A binder for this site has to cover a run of greasy side chains, spread over helices and a short strand, while accommodating the charged residues among them and a polar loop at the edge. The site belongs to a Clp ATPase C-terminal domain-containing protein from Chlamydiia, and the binder was a nanobody. All structures and verdicts on binding here came from computation, with no experiment behind them.

Target sequence: MFSQDGVKLDFTEDALKAVAKKAIDAGTGARALRMILENSLSDLMFDIPSDETVKEVLIEKETIADGKDPVVKRDDTKKIA

Starting nanobody: QVQLQESGGGLVQAGGSLRLSCAASGRTFSIFSMGWFRQAPGTEREFVAAIFVKYAITYYADSVKGRFTISIDKAKNTVYLQMNSLKPEDTAVYYCAALELDYYFRVNDYWGQGTQVTVSS

Backbone model:
């Protein structure tokens, strides 16, 4: 179970434009947007549950377009159990 | 969960206009995007238009670009599809859809029941 209570997930405006562009290029079927989001977030789904210091995750244009890691903001004062 | 209710479909002559509405209710705070899809008899459901709730960023299928406009009234949790210069090939059942992305990174979709748009020549 993803135990990320209080983790904020956000997208920049340019990231959303990049998602839209990918959806159009992929033919914009009913599942294209879902797949783009799921593919972009897949690494986070495995990494975030193991790191209780994560507070915010920001998805940028390069995350969508180039596969770069998202910006992660942490609260390092929390103990890792 | 999210419930979607479409309205505004009907019969219109080619060249005419219709405005579709889709009201979202329930737990609407995690809705990431809303949009419209359509399905004509014997075809697969195809994308028409969508809007990301944050920043109101829109995108359209090539077949409707310049003729259809999607917009959102956040206060009413309602998305609209203004359809102008309608053609017989726009005839279809139009479905409203909402895509949820929650804080657990779960992606869920919700669909309305559909509203018939018929464009006569």

Residues are numbered sequentially along each chain, not by an antibody scheme. Every substitution was in the nanobody, and each step was compared with the parent sequence, the highest-ranked design up to that point.

## Step 1: Y59S and Y104F

Y59 in CDR2 lay against the target's helical A20, A23 and I24, while Y104 in CDR3 grazed target F2 and Q4. Replacing both was expected to hurt, and the parent sequence was kept. S59 only brushed target I24, and F104 only M45. Serine was probably too small to cover the nonpolar patch, although the loss of Y104's hydroxyl may also have mattered.

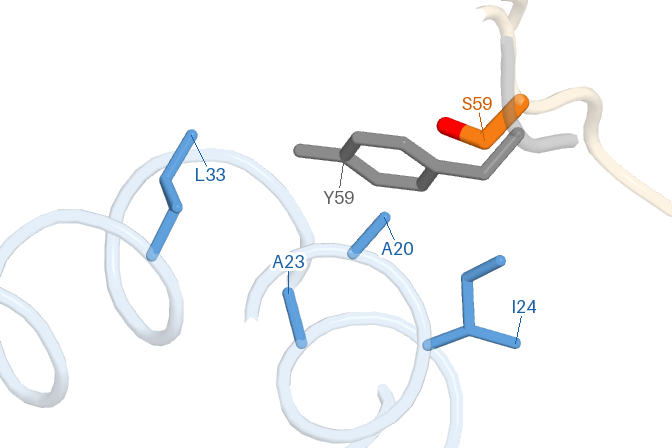
Y59S near target A20, A23 and I24, with the old side chain gray, the new one orange and target residues blue. These views use one predicted model apiece and draw its polar contacts as dashes; only those that persist from model to model count as bonds in the text.

## Step 2: F52I and N108T

F52 in CDR2 covered target L16, V19, A20 and L33, and N108 in CDR3 just reached target R34. The variant ranked higher and became the parent sequence. I52 kept only L16, and T108 made no lasting contact. However, binder F32 gained target L33, and binder K54 gained target L16 and a hydrogen bond to the F11 backbone, while binder I57 lost target E13. The smaller isoleucine may have let its neighbors settle closer, though neither substitution was tested alone.

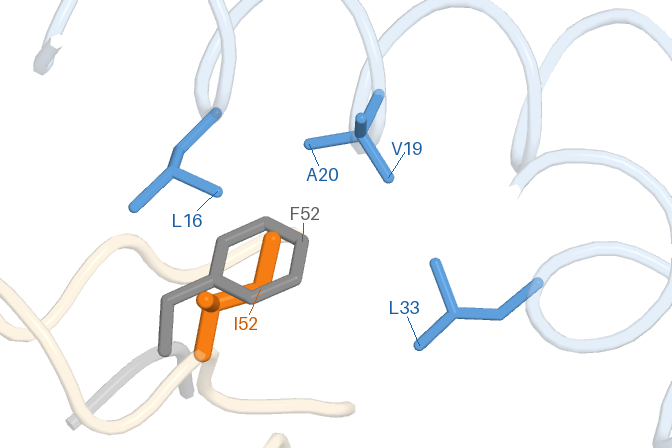
F52I beside target L16, V19, A20 and L33.

## Step 3: L99Q, F105M and V107R

All three positions were in CDR3: L99 touched target L33 and R34, F105 met L9, L44 and M45, and V107 rested against R34 and E38. The substitutions were predicted to diminish binding sharply and were discarded. No reliable complex emerged, so the cause was uncertain. A polar glutamine beside target L33, or an arginine near the like-charged R34, could have been responsible.

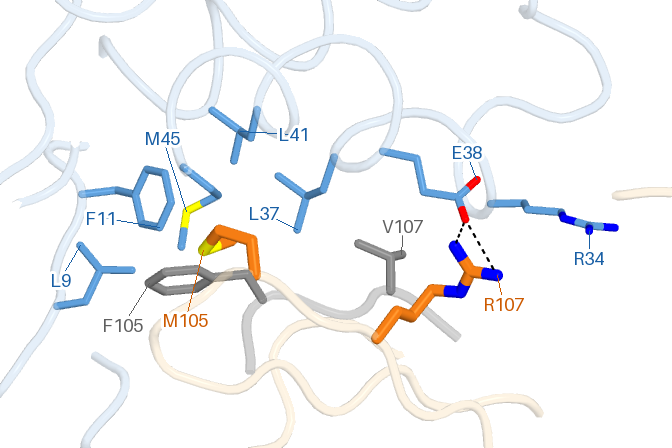
F105M and V107R with target L9, R34, E38 and M45.

## Step 4: I57E and D109N

I57 in CDR2 leaned on target L16 and K17, and D109 in CDR3 formed a salt bridge with target R34. This pair ranked far lower and was dropped. The binder could not be placed with confidence. Putting a charge beside a leucine and neutralizing the arginine's partner were both plausible costs.

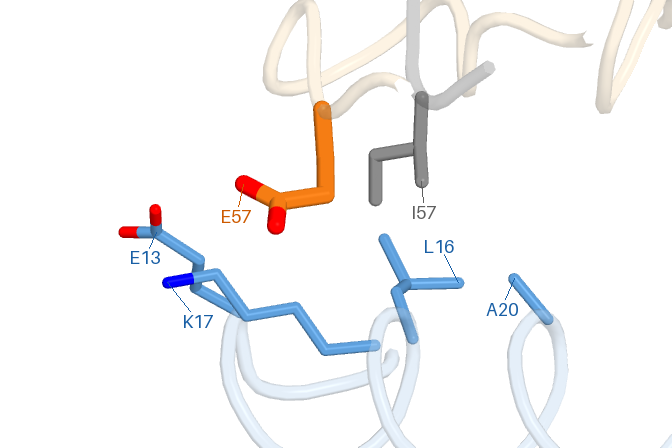
I57E near target E13, L16 and K17.

## Step 5: A50N, Y55F and Y59L

Within CDR2, A50 had no consistent contact, Y55 lay against target E13 and L16, and Y59 covered target A20, A23 and I24. Together the substitutions were expected to help, and all were carried forward. N50 lightly touched target A30 and L33, F55 kept the tyrosine's partners, and L59 held A20 and I24. Binder D109 added close contact with target R34, while framework F47 and W111 lost target I24 and A30, respectively. Nonpolar side chains at 55 and 59 apparently sufficed, but the contacts did not clearly explain the gain.

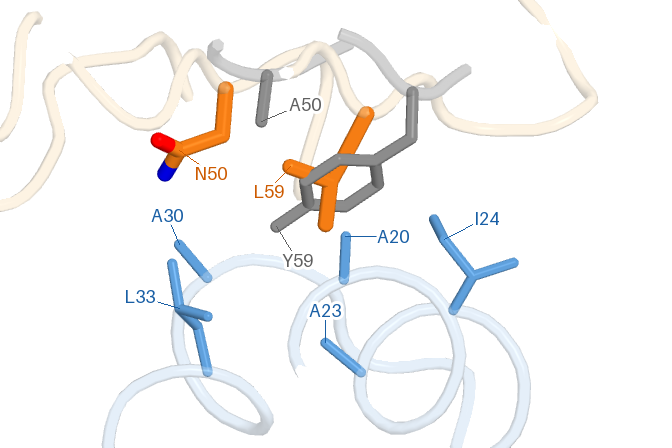
Y59L and A50N with target A20, I24, A30 and L33.

## Step 6: F32Y and L99F

F32 in CDR1 sat among target F11, L16, L33 and L37, and L99 in CDR3 met target L33 and R34. Enlarging both was expected to hurt badly, so the parent sequence stood. The model gave no trustworthy placement. A hydroxyl in that oily cluster would probably lack a hydrogen-bond partner, and a ring at 99 may not have fitted.

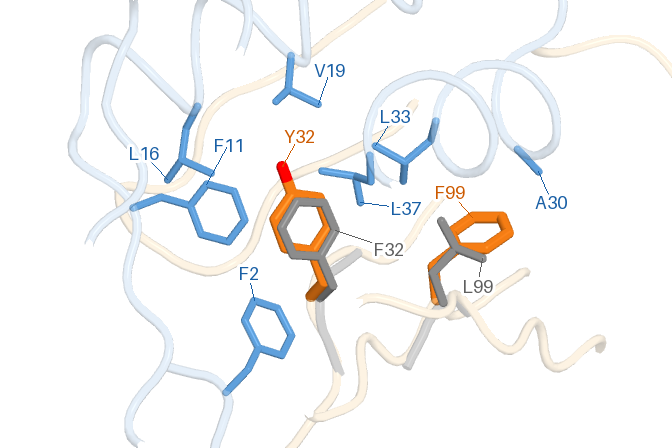
F32Y and L99F with target F11, L16, L33 and L37.

## Step 7: S33T, Y103V and Y104D

Binder S33 in CDR1 grazed target L33. In CDR3, Y103 lay over target G6, and Y104 hydrogen-bonded to the target's Q4 backbone. The result ranked much lower and was not kept. T33 touched as little as serine had, V103 merely skimmed target F2 and S3, and D104 skimmed S3 and M45. Losing the hold on the target's N-terminal loop was the likely cost, perhaps worsened by bringing an acid near target D5.

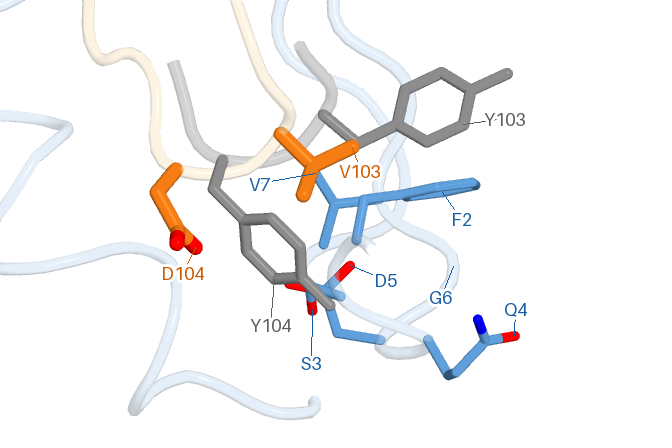
Y104D and Y103V along the target loop from F2 to V7.

## Step 8: F32L and L59G

F32 spanned target F11, L16, L33 and L37, while L59 in CDR2 covered target A20 and I24. A large drop in binding was predicted, and the pair was rejected. L32 reached only L37, and G59 had no persistent partner. Each substitution left nonpolar surface less covered, so either could account for the drop.

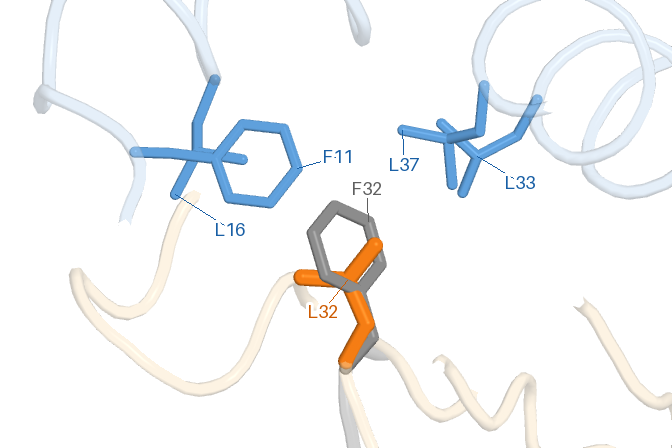
F32L amid target F11, L16, L33 and L37.

## Step 9: N50S, L59F and V107P

N50 brushed target A30 and L33, and L59 touched A20 and I24. V107 contacted target R34 and E38, with a backbone hydrogen bond to R34. The variant ranked about level, leaving the parent sequence in place. S50 still grazed L33, and F59 added A23 and L33. P107 kept its neighbors but lost the hydrogen bond, as expected of a residue with no backbone NH, and binder D109 fitted less closely against R34. Gains and losses may have canceled.

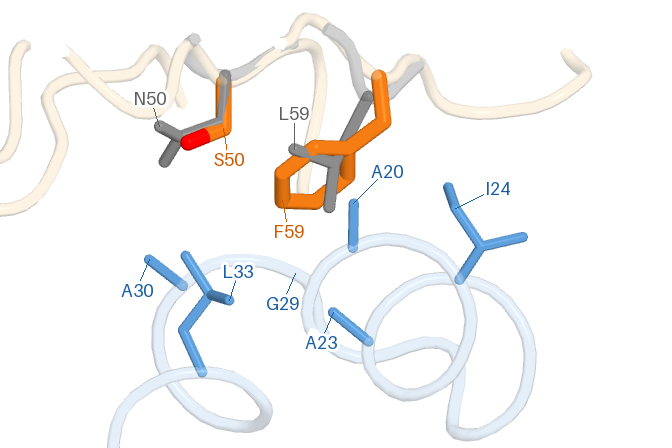
L59F and N50S with target A20, A23, I24 and L33.

## Step 10: L59V and L99W

L59 rested on target A20 and I24, and L99 on target L33 and R34. These substitutions were predicted to diminish binding greatly and were set aside. V59 kept both partners, whereas W99 exchanged R34 for A30, and binder D109 also lost some contact with R34. New contacts from binder F105 to target L41 and V107 to L37 did not compensate. The bulky indole seemed the likelier cause, since the smaller valine preserved its contacts.

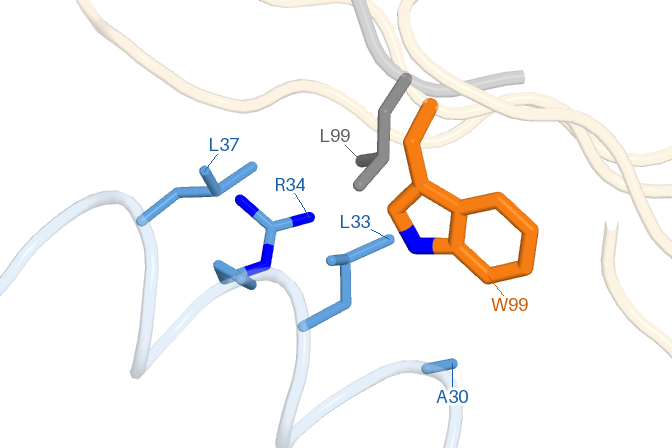
L99W near target A30, L33 and R34.

## Step 11: Y103N, F105I and V107L

In CDR3, Y103 touched target G6, F105 met V7, L9 and I48, and V107 lay against R34 and E38 with its backbone bonded to R34. The trio was predicted to boost binding and formed the new parent sequence. N103 made a backbone-to-backbone hydrogen bond with target V7. I105 nestled among F2, V7, L9, L41, L44 and M45, and L107 added L37 while keeping its hydrogen bond. Binder Y104 gained target F2, although D109 lost some contact with R34. The aliphatic side chains probably fitted this hydrophobic surface more snugly, but no single substitution could be credited.

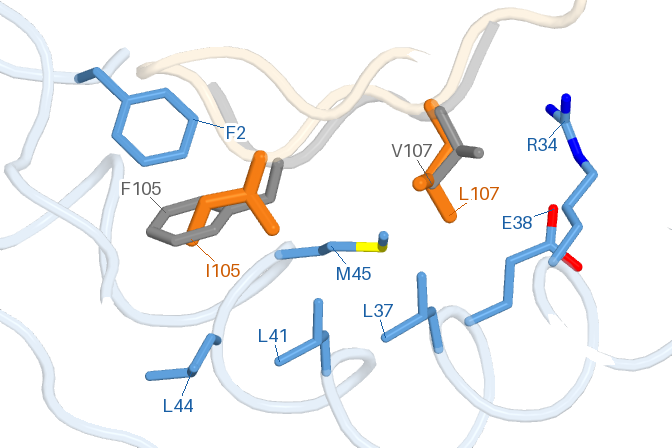
F105I and V107L with target F2, L37, L41, L44 and M45.

## Step 12: S33A, I52V and Y104I

Binder S33 grazed target L33, and I52 touched target L16 and L33. Y104 covered target F2, D5 and G6 and hydrogen-bonded to the Q4 backbone. The variant ranked lower and was dropped. A33 behaved like serine, V52 lost L33, and I104 only brushed G6. A new bond from binder N103 to the target's D5 backbone apparently could not offset the reduced coverage.

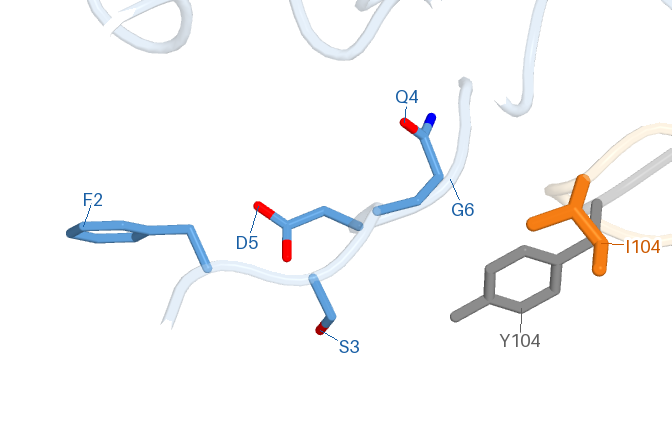
Y104I beside target F2, Q4, D5 and G6.

## Step 13: I57W, L101G and N103G

I57 in CDR2 met target L16 and K17. In CDR3, L101 lay among target L9, F11 and L41, and N103 paired with the V7 backbone. The combination was expected to hurt severely and was discarded. With no dependable complex to inspect, the reasons were tentative: tryptophan may have crowded the helix, while the glycines removed a hydrophobic anchor and probably loosened CDR3.

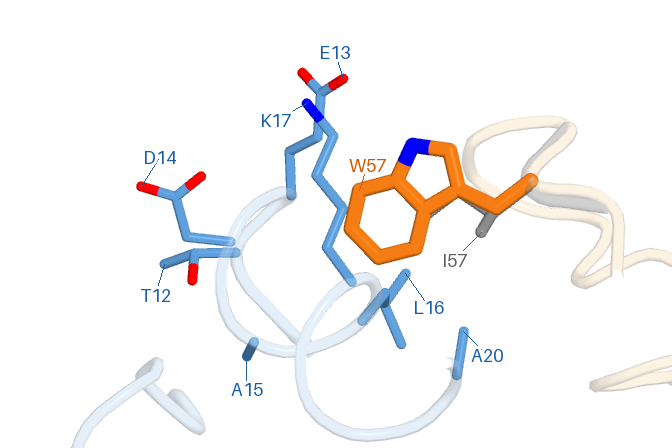
I57W laid onto the earlier design's pose, near target E13, L16 and K17.

## Step 14: N103Q, Y104W and D109I

N103 bonded to the target's V7 backbone, Y104 covered F2, D5 and G6 and bonded to Q4, and D109 paired with R34. Binding was predicted to diminish, and the parent sequence remained. Q103 kept its bond and added contacts with D5 and G6, while W104 lost F2 and bonded to the S3 backbone instead. I109 touched R34 but could not form a salt bridge, and binder L107 lost its hydrogen bond there. Leaving that target arginine without these polar partners was a likely cost.

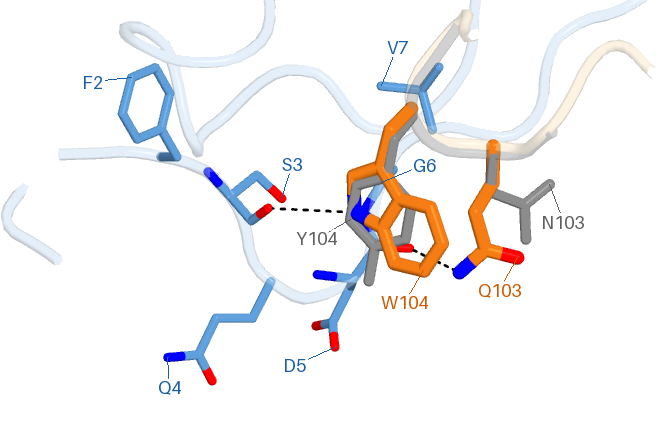
Y104W and N103Q along target residues F2 to V7.

## Step 15: I52L, Y104M and L107R

I52 contacted target L16 and L33, Y104 held the target's N-terminal loop, and L107 met R34, L37 and E38. This design ranked far below the parent sequence and was rejected. L52 kept its partners, but M104 left Q4, D5 and G6 for L9, L41 and L44. R107 retained its backbone bond and reached E38 and M45, losing its nonpolar contacts with R34 and L37. Binder L99 lost target L33 and R34, and K54 lost L16, suggesting that CDR3 had shifted and disturbed the wider fit.

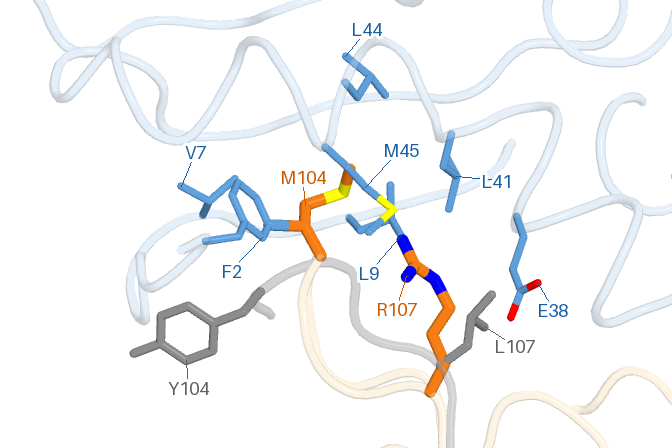
Y104M and L107R with target F2, L9, E38, L41 and M45.

## Step 16: F55I, N103Y and Y104R

F55 in CDR2 lay against target E13 and L16, N103 bonded to the V7 backbone, and Y104 covered the loop around Q4. The changes were expected to hurt and were not adopted. I55 kept both partners, but Y103 touched D5 without the V7 bond, R104 only grazed target P49, and binder I105 lost V7. Releasing the loop probably outweighed new contacts with target A20 and A30.

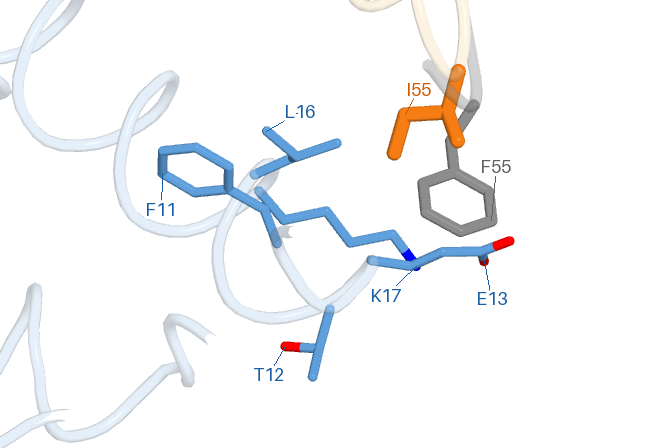
F55I near target E13, L16 and K17.

## The final design

The best design came from step 11 and carried A50N, F52I, Y55F, Y59L, Y103N, F105I, V107L and N108T. It ranked far higher than the start, with a confidently modeled interface.

Final nanobody: QVQLQESGGGLVQAGGSLRLSCAASGRTFSIFSMGWFRQAPGTEREFVANIIVKFAITLYADSVKGRFTISIDKAKNTVYLQMNSLKPEDTAVYYCAALELDNYIRLTDYWGQGTQVTVSS

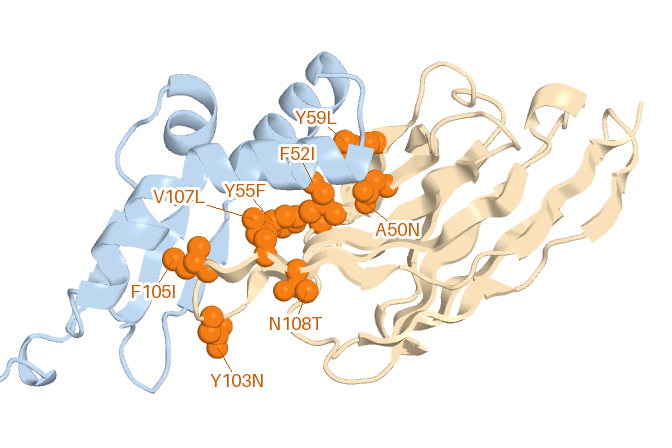
The final complex, with the target pale blue, the binder pale orange and side chains that differ from the start as orange spheres.

## What this target wants

Because substitutions came in groups, preferences at single positions remained inferences. The predictions favored a well-fitted hydrophobic center: binder F32 against target F11, L16 and L37, with L99, L101, I105 and L107 covering the surface around target L9, L33, L37 and L41. Along the helix from target E13 to I24, they favored isoleucine at binder 52 and 57, an aromatic ring at 55, and leucine or possibly phenylalanine at 59.

At the edges, the predictions favored specific polar partners: binder K54 for target D10, D109 and the backbone of 107 for R34, N103 for the V7 backbone, and Y104 for the N-terminal loop. They disfavored variants with tiny residues at binder 59 or 101, glutamine or aromatic rings at 99, glutamate or tryptophan at 57, or arginine at 107. Every variant that replaced F32, Y104 or D109 also ranked lower.